Student: How does a binder cover exposed aromatic rings and methionines while also suiting the charged and polar side chains around them? That is the problem at this largely helical site on a putative pterin-4-alpha-carbinolamine dehydratase.

The target sequence: MLCSCMGLAKLSDEQIQTALQDLEGWSVVDGKLHKEFQFSDFNEAFGFMARASMHIEKMNHHPEWFNVYNKLVVDLMTHDASGITENDTNLAKILNSL

The starting minibinder, 92 residues long: EKKKKKKKKDDDDDDDDDAEEEFIYVMRFLMRQIEQNLEYIGEDDVEKIARNVFKYLREYSDVDDRVFKHFARQFTEYIKARVREFKKKRKQ

Predicted complex (target, then binder):
């Protein structure tokens, strides 16, 4: 790609596999970083999403995510790069630390 | 030497708008999650859910305290109304 999308480039498969070593519970599914989070109830899932949302807004990098009751499914990719970038792996690390 | 944290023009009128915009976006997202999960929220749970969430949002939000408290109150009343309405319809 000639486009250097805002200073972040699409990661190679090798770079992604290296990053995954430090991303517990994350895998690559359909070209995106994927993780399912499980909570004790909706209150805990909602609290997690609230904490995550402030970080996401400050990064200006938004996941594809879906919540029902105590489950949260998260998929990360960078549309401008048509793939996974360091923004995605950094956000995955943040989500694991919340 | 002086600490300079700002490189703003024209009296610092842009910082508050950015923080408020971020906060409003997050609030809209959270409202959508509430709407999608109304069946899992008991009327007795609403105040606890709201208090827990706004404790976290206060810690990470850059909005003015008055703006924060205003939206927290509006959000809490919104949830109460929506849960009550949802439970009423299911009793029919």
């Amino acid at each position: 790609m000639l486009c250097s999308c805002m200073g972040l480039a699409k990661l190679s498969d090798e770079q992604i596999q290296t990053a995954l070593q430090d991303l517990e519970g994350w895998s690559v599914v359909d070209g995106k970083l994927h993780k399912e989070f499980q909570f004790s109830d909706f209150n805990e899932a909602f609290g997690f999403m609230a904490r995550a949302s402030m970080h996401i807004e400050k990064m200006n990098h938004h996941p594809e995510w879906f919540n029902v009751y105590n489950k949260l499914v998260v998929d990360l990719m960078t549309h401008d790069a048509s793939g996974i970038t360091e923004n995605d792996t950094n956000l995955a690390k943040i989500l694991n630390s919340l | 030497e002086k600490k300079k944290k700002k490189k703003k023009k024209d009296d610092d009128d842009d910082d508050d708008d950015d923080a408020e915009e971020e906060f409003i976006y997050v609030m809209r997202f959270l409202m959508r999650q509430i709407e999608q999960n109304l069946e899992y929220i008991g009327e007795d749970d609403v105040e606890k859910i709201a208090r827990n969430v706004f404790k976290y949002l206060r810690e990470y939000s850059d909005v003015d305290d008055r703006v924060f408290k205003h939206f927290a109150r509006q959000f809490t009343e919104y949830i109460k109304a929506r849960v009550r309405e949802f439970k009423k319809k299911r009793k029919q």

Tutor: Each mutant is compared with the template, meaning the best design so far. All the structures and binding outcomes are computed, and none has been measured.

Student: Binder N37 touches target F42 and hydrogen-bonds to target N67 and the Y69 backbone, while binder Y40 rests on target V68 and Y69. Does N37A with Y40E favour binding or disfavour it?

Tutor: It strongly disfavours predicted binding, and no reliable pose emerges. Alanine cannot make those hydrogen bonds, and glutamate puts charge where a ring lay, so either could be responsible.

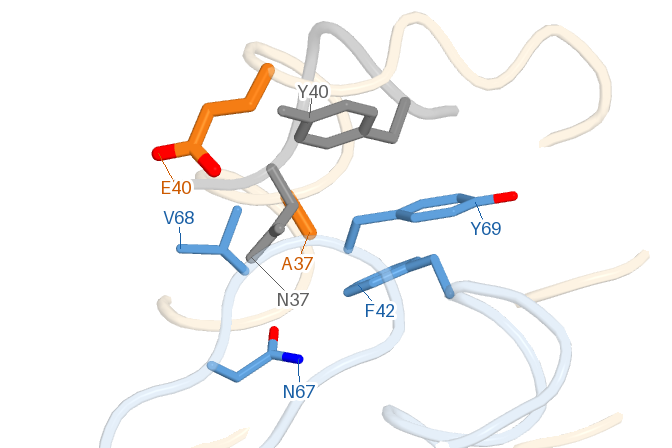
N37A and Y40E laid onto the template's pose, with old side chains gray, new ones orange, and target F42, N67, V68 and Y69 blue. The close-ups each come from a single predicted structure, whose polar contacts are dashed; the text follows the consensus of the predictions, so the two can differ.

Student: Binder Q33 lies against target F46 and M49, and binder I41 against target F42. Is the Q33N, I41A mutant stronger or weaker than the template?

Tutor: Weaker, by prediction. N33 keeps both contacts and adds a hydrogen bond to target N67, but A41 hardly reaches F42. The lost nonpolar cover may outweigh the new bond.

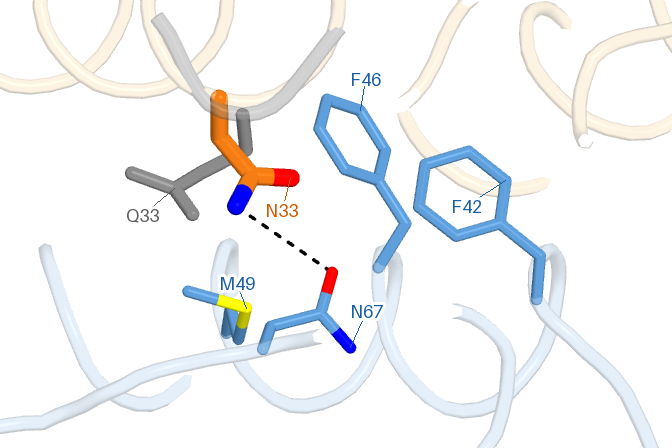
Q33N beside target F42, F46, M49 and N67.

Student: Binder V26 meets target S53, M54 and E57, while binder Q36 grazes target N67. What happens with V26A and Q36N?

Tutor: Modelled binding weakens. A26 only brushes those neighbours and N36 has no lasting contact, though binder L30 gains target M49. Looser packing is plausible, but the two effects cannot be separated.

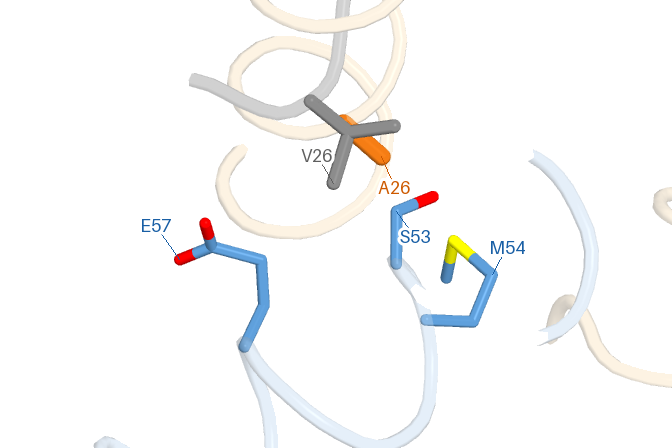
V26A beside target S53, M54 and E57.

Student: Binder F29 sits against target M49 and W65, and binder V53 against target F46 and A50. Do F29M and V53D help or hurt?

Tutor: They are predicted to hurt. M29 merely skims target S53, D53 keeps only F46, and binder I49 loses target N43. Removing a ring and pressing a carboxylate against a nonpolar surface could both be costly.

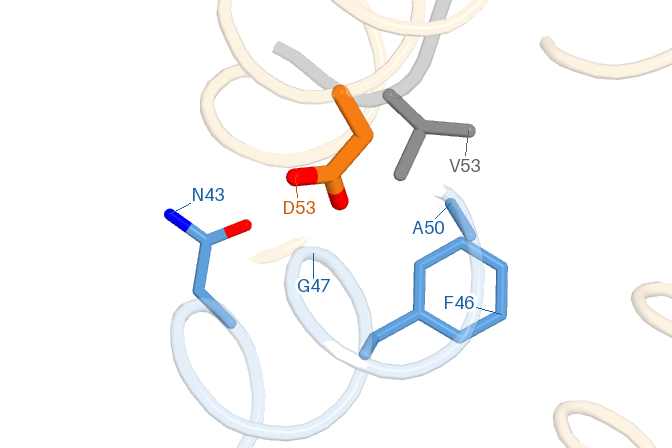
V53D with target N43, F46, G47 and A50.

Student: Take F29R, replacing that same ring, with N52Y, where the asparagine lightly touches target N43 and G47. Stronger or weaker?

Tutor: Much weaker in the model. R29 meets target H62 instead of M49 and W65, and Y52 rests on G47. Binder L57 also loses target A50, and binder F75 loses target F46, suggesting a wider disturbance of the nonpolar interface.

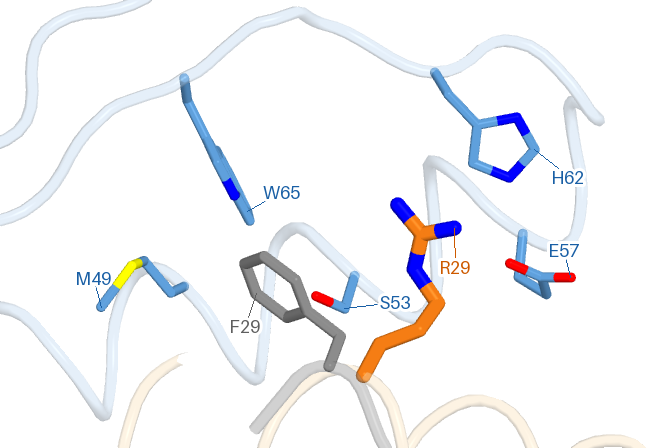
F29R with target M49, S53, E57, H62 and W65.

Student: Binder Y40 covers target V68 and Y69, and binder Y56 leans on target R51. What do Y40M and Y56H do?

Tutor: Predicted binding falls. M40 retains only Y69, while H56 touches target G47 as well as R51. Uncovering V68 may matter, or histidine may suit that spot less well.

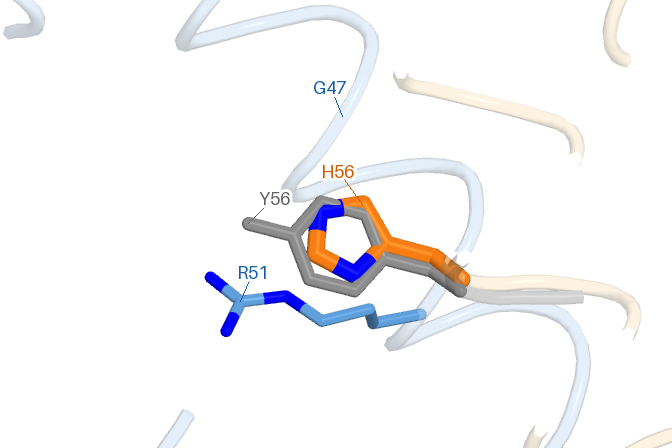
Y56H beside target G47 and R51.

Student: Binder E22 touches target E57 and forms a salt bridge with target K58, while binder R58 has no regular partner. Are E22Q and R58Y favourable or unfavourable?

Tutor: Neither, the prediction suggests, so the template stays. Q22 keeps E57 without the bridge, Y58 remains unengaged, and binder N52 now contacts target N43 and hydrogen-bonds to its backbone. The bridge may be dispensable, or its loss offset.

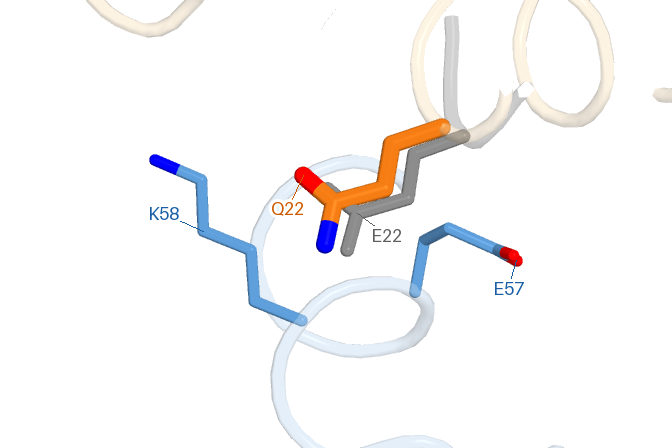
E22Q beside target E57 and K58.

Student: F29Y adds a hydroxyl to the ring on target M49 and W65, and Y40F removes one from the ring on target V68 and Y69. A stronger binder or a weaker one?

Tutor: A far weaker one, as computed. Y29 touches and hydrogen-bonds to W65 but loses M49, F40 loses V68, and binder L57 loses target A50. Aromatic character alone seems insufficient at one or both positions.

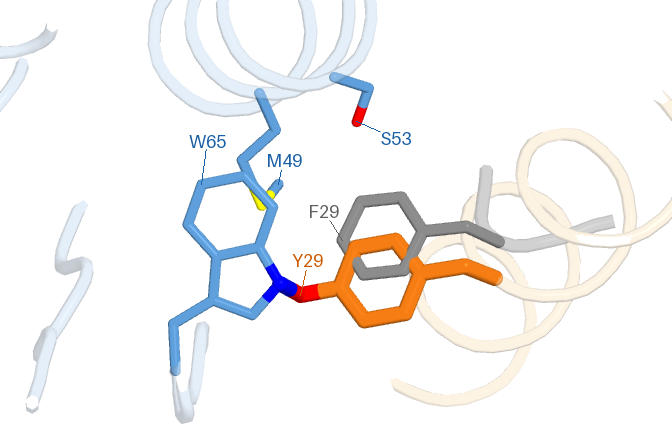
F29Y with target M49, S53 and W65.

Student: Binder Y25 lies on target E57, and binder L30 on target F46 and A50. What happens with Y25R and L30Y?

Tutor: Expected binding drops sharply, with no dependable pose to inspect. Tyrosine may be too bulky or polar for the leucine's place, though the arginine is not ruled out.

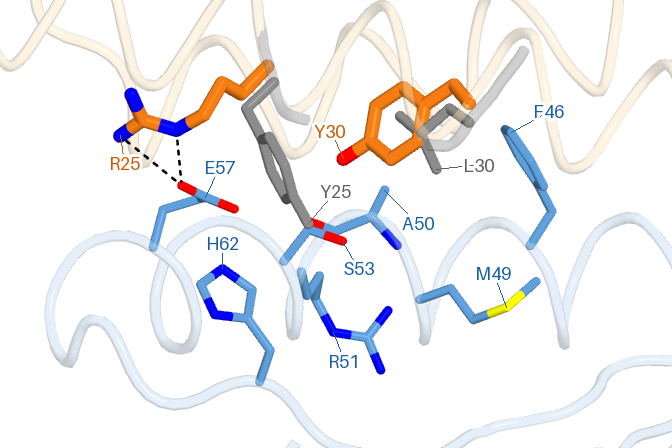
L30Y and Y25R with target F46, M49, A50, R51, S53, E57 and H62.

Student: Binder N52 skims target N43 and G47, and binder F75 reaches from the third helix to target F46. Do N52A and F75Q favour binding or disfavour it?

Tutor: They heavily disfavour it in the prediction, and the binder's placement becomes uncertain. Losing the F75 ring might harm both the interface and the binder's own packing, but N52A could contribute.

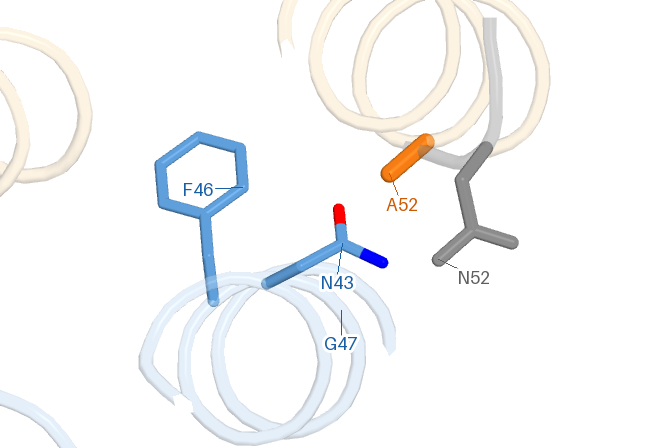
N52A with target N43, F46 and G47.

Student: Binder I34 contacts target F42 and F46, and binder Y60, in a loop, contacts target M54 and H55. Is the I34F, Y60E mutant stronger or weaker?

Tutor: Stronger by prediction, and it becomes the template. F34 meets the same two rings. E60 keeps both neighbours, adds target R51, and hydrogen-bonds to H55 and, through its backbone, to target K58. Elsewhere, binder L30 gains target M49 and binder N52 bonds to target N43, while binder E22 loses its bridge, Q33 loses target F46 and V53 loses target A50. Aromatic packing, an acid near basic residues, or both could explain the gain.

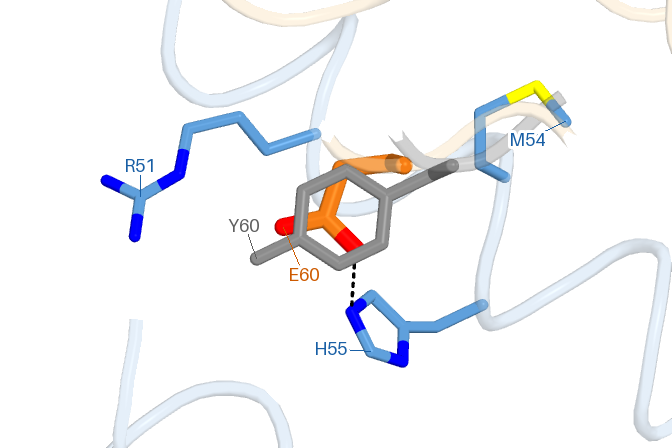
Y60E beside target R51, M54 and H55.

Student: Binder F34 now lies on target F42 and F46, and binder K48 grazes target N43. What follows from F34Y and K48F?

Tutor: Modelled binding gets much weaker. Y34 keeps both rings, F48 finds no stable partner, and binder E22 and F29 lose contact with target E57 and S53 respectively. Binder N52 loses its hydrogen bond too. A hydroxyl may be unwelcome among those nonpolar rings.

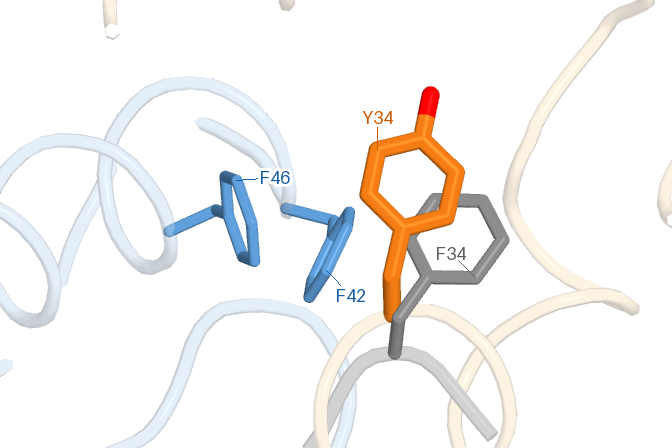
F34Y beside target F42 and F46.

Student: Binder V26 touches target S53, M54 and E57, and binder Q33 now touches only target M49. Do V26A and Q33I help or hurt?

Tutor: They help predicted binding, and both enter the template. A26 keeps just S53, while I33 spans target F42, F46 and M49. Binder V53 regains target A50, and binder S61 meets target M54. Isoleucine on this greasy patch is the likelier cause, since V26A appeared earlier in a weaker mutant, albeit on another template.

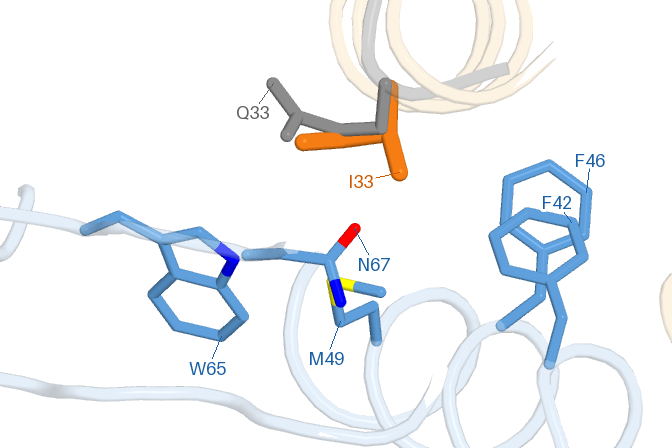
Q33I with target F42, F46, M49, W65 and N67.

Student: Binder Y25 rests on target E57, and binder D44 has no persistent target contact. Stronger or weaker with Y25R and D44K?

Tutor: Neither; predicted binding is equivalent, so the template stands. R25 adds a salt bridge to E57, and K44 stays unengaged. The bridge may barely repay the cost of shedding water. This tolerance also points to L30Y as the trouble in the earlier pairing.

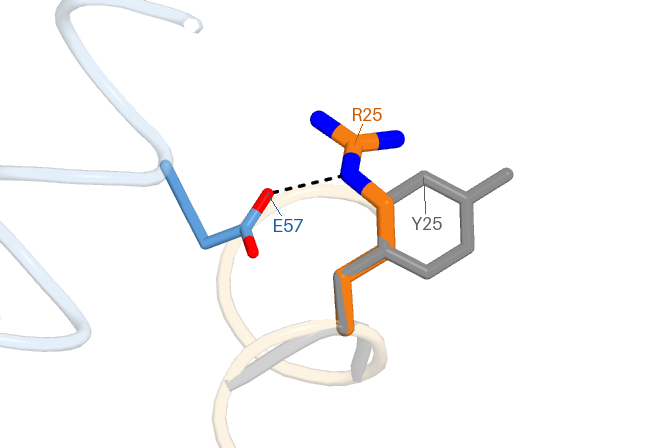
Y25R beside target E57.

Student: What happens with Y25K, again replacing the tyrosine on target E57, plus Y56L, replacing the one now on target G47 and R51?

Tutor: Computed binding improves, and both replacements are carried forward. K25 and L56 keep the same partners, with no salt bridge from the lysine, so the contacts do not explain the gain.

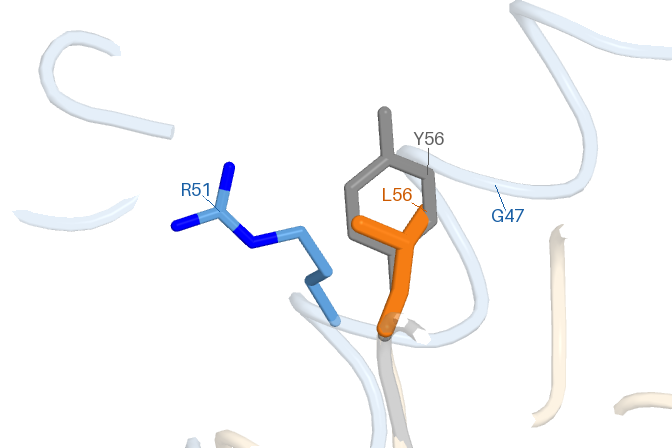
Y56L beside target G47 and R51.

Student: Binder F23 brushes target M54, and binder L30 nestles against target F46, M49 and A50. Are F23Y and L30F favourable or unfavourable?

Tutor: Very unfavourable in the model, which yields no trustworthy pose. Both mutants with a ring at binder position 30 fare this way, suggesting limited room, although each carries another replacement.

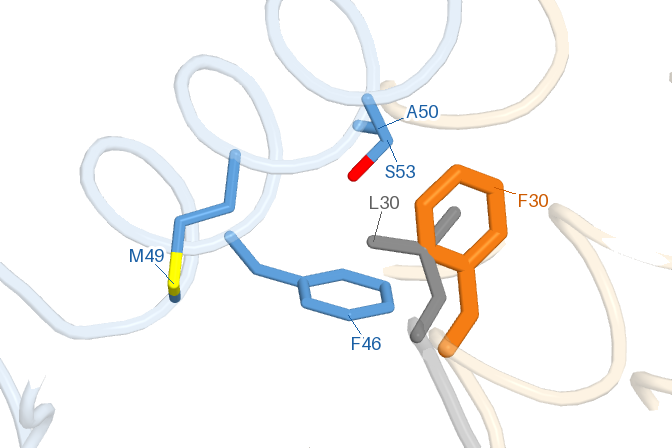
L30F with target F46, M49, A50 and S53.

Student: Neither binder K8 nor F71 consistently touches the target. Is the K8G, F71Y mutant stronger or weaker?

Tutor: It is predicted to bind about equally, and the template is kept. The new residues also stay off the target, which probably explains it.

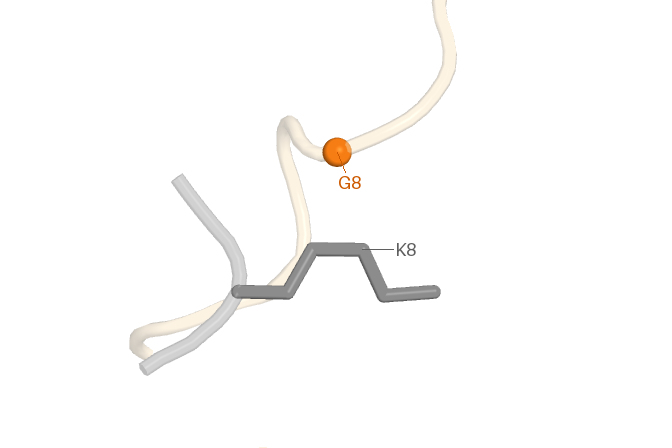
K8G with the old binder laid onto the new pose, and no target residue near enough to draw.

Student: Binder E22 touches target E57 and K58. Binder E60 lies on target R51 and M54, with a salt bridge to R51 and hydrogen bonds to target H55 and K58. What do E22Y and E60G do?

Tutor: Predicted binding weakens. Y22 keeps its neighbours, but G60 retains only the backbone bond to K58, and binder S61 loses M54. The missing glutamate side chain seems the likelier cause.

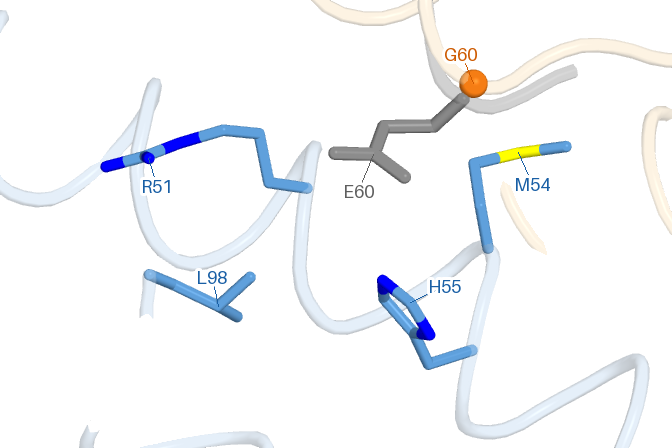
E60G with target R51, M54, H55 and L98.

Student: Does E60F, replacing that same glutamate, favour or disfavour binding when paired with F34Y at the ring on target F42 and F46?

Tutor: The pair greatly disfavours predicted binding and leaves the pose unresolved. Phenylalanine cannot supply the glutamate's polar bonds, but F34Y is already suspect, so the blame cannot be assigned.

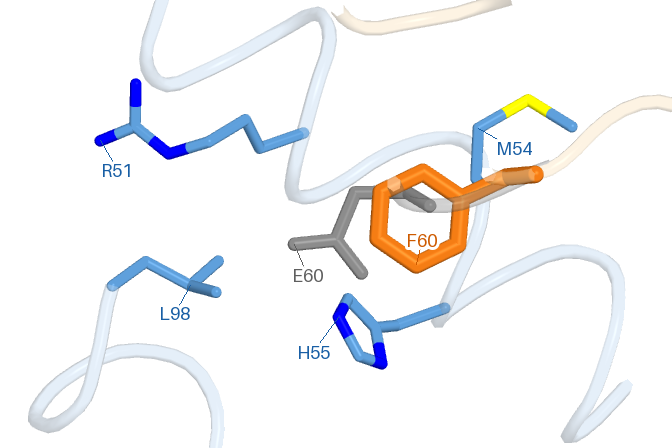
E60F with target R51, M54, H55 and L98.

Student: Which design is best overall?

Tutor: The one carrying Y25K, V26A, Q33I, I34F, Y56L and Y60E. It is predicted to bind far better than the start, with a confidently modelled interface.

Its sequence: EKKKKKKKKDDDDDDDDDAEEEFIKAMRFLMRIFEQNLEYIGEDDVEKIARNVFKLLREESDVDDRVFKHFARQFTEYIKARVREFKKKRKQ

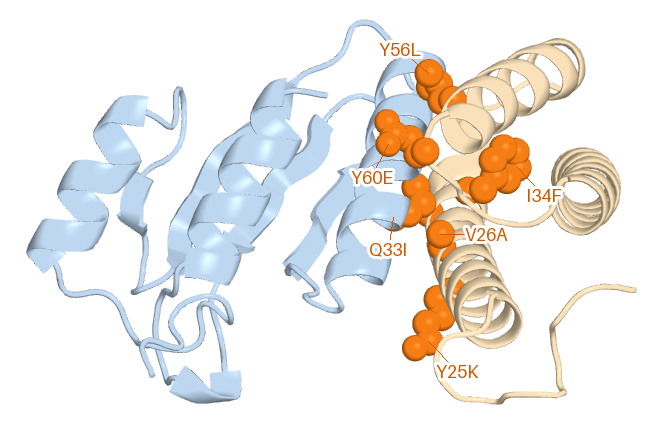
The final complex, with the target pale blue, the binder pale orange and side chains that differ from the start as orange spheres.

Student: So what does this target want from a binder?

Tutor: Replacements come in pairs here, so preferences at single positions are inferences. The predictions favour close nonpolar cover of target F42, F46, M49, A50 and W65. On the binder, that means phenylalanine at 29, 34 and 75, leucine at 30, and branched aliphatic side chains at 33, 41 and 53.

Around that patch they favour binder N37 hydrogen-bonding to target N67 and the Y69 backbone, binder Y40 over target V68 and Y69, and a glutamate at 60 facing target R51 and H55. Binder K25 and L56 together are preferred to the tyrosines, whereas salt bridges from positions 22 and 25 show no clear benefit. The predictions argue against rings at 30, hydroxyls on the rings at 29 and 34, charge at 29, 40 or 53, and stripping the polar side chains from 37 or 60.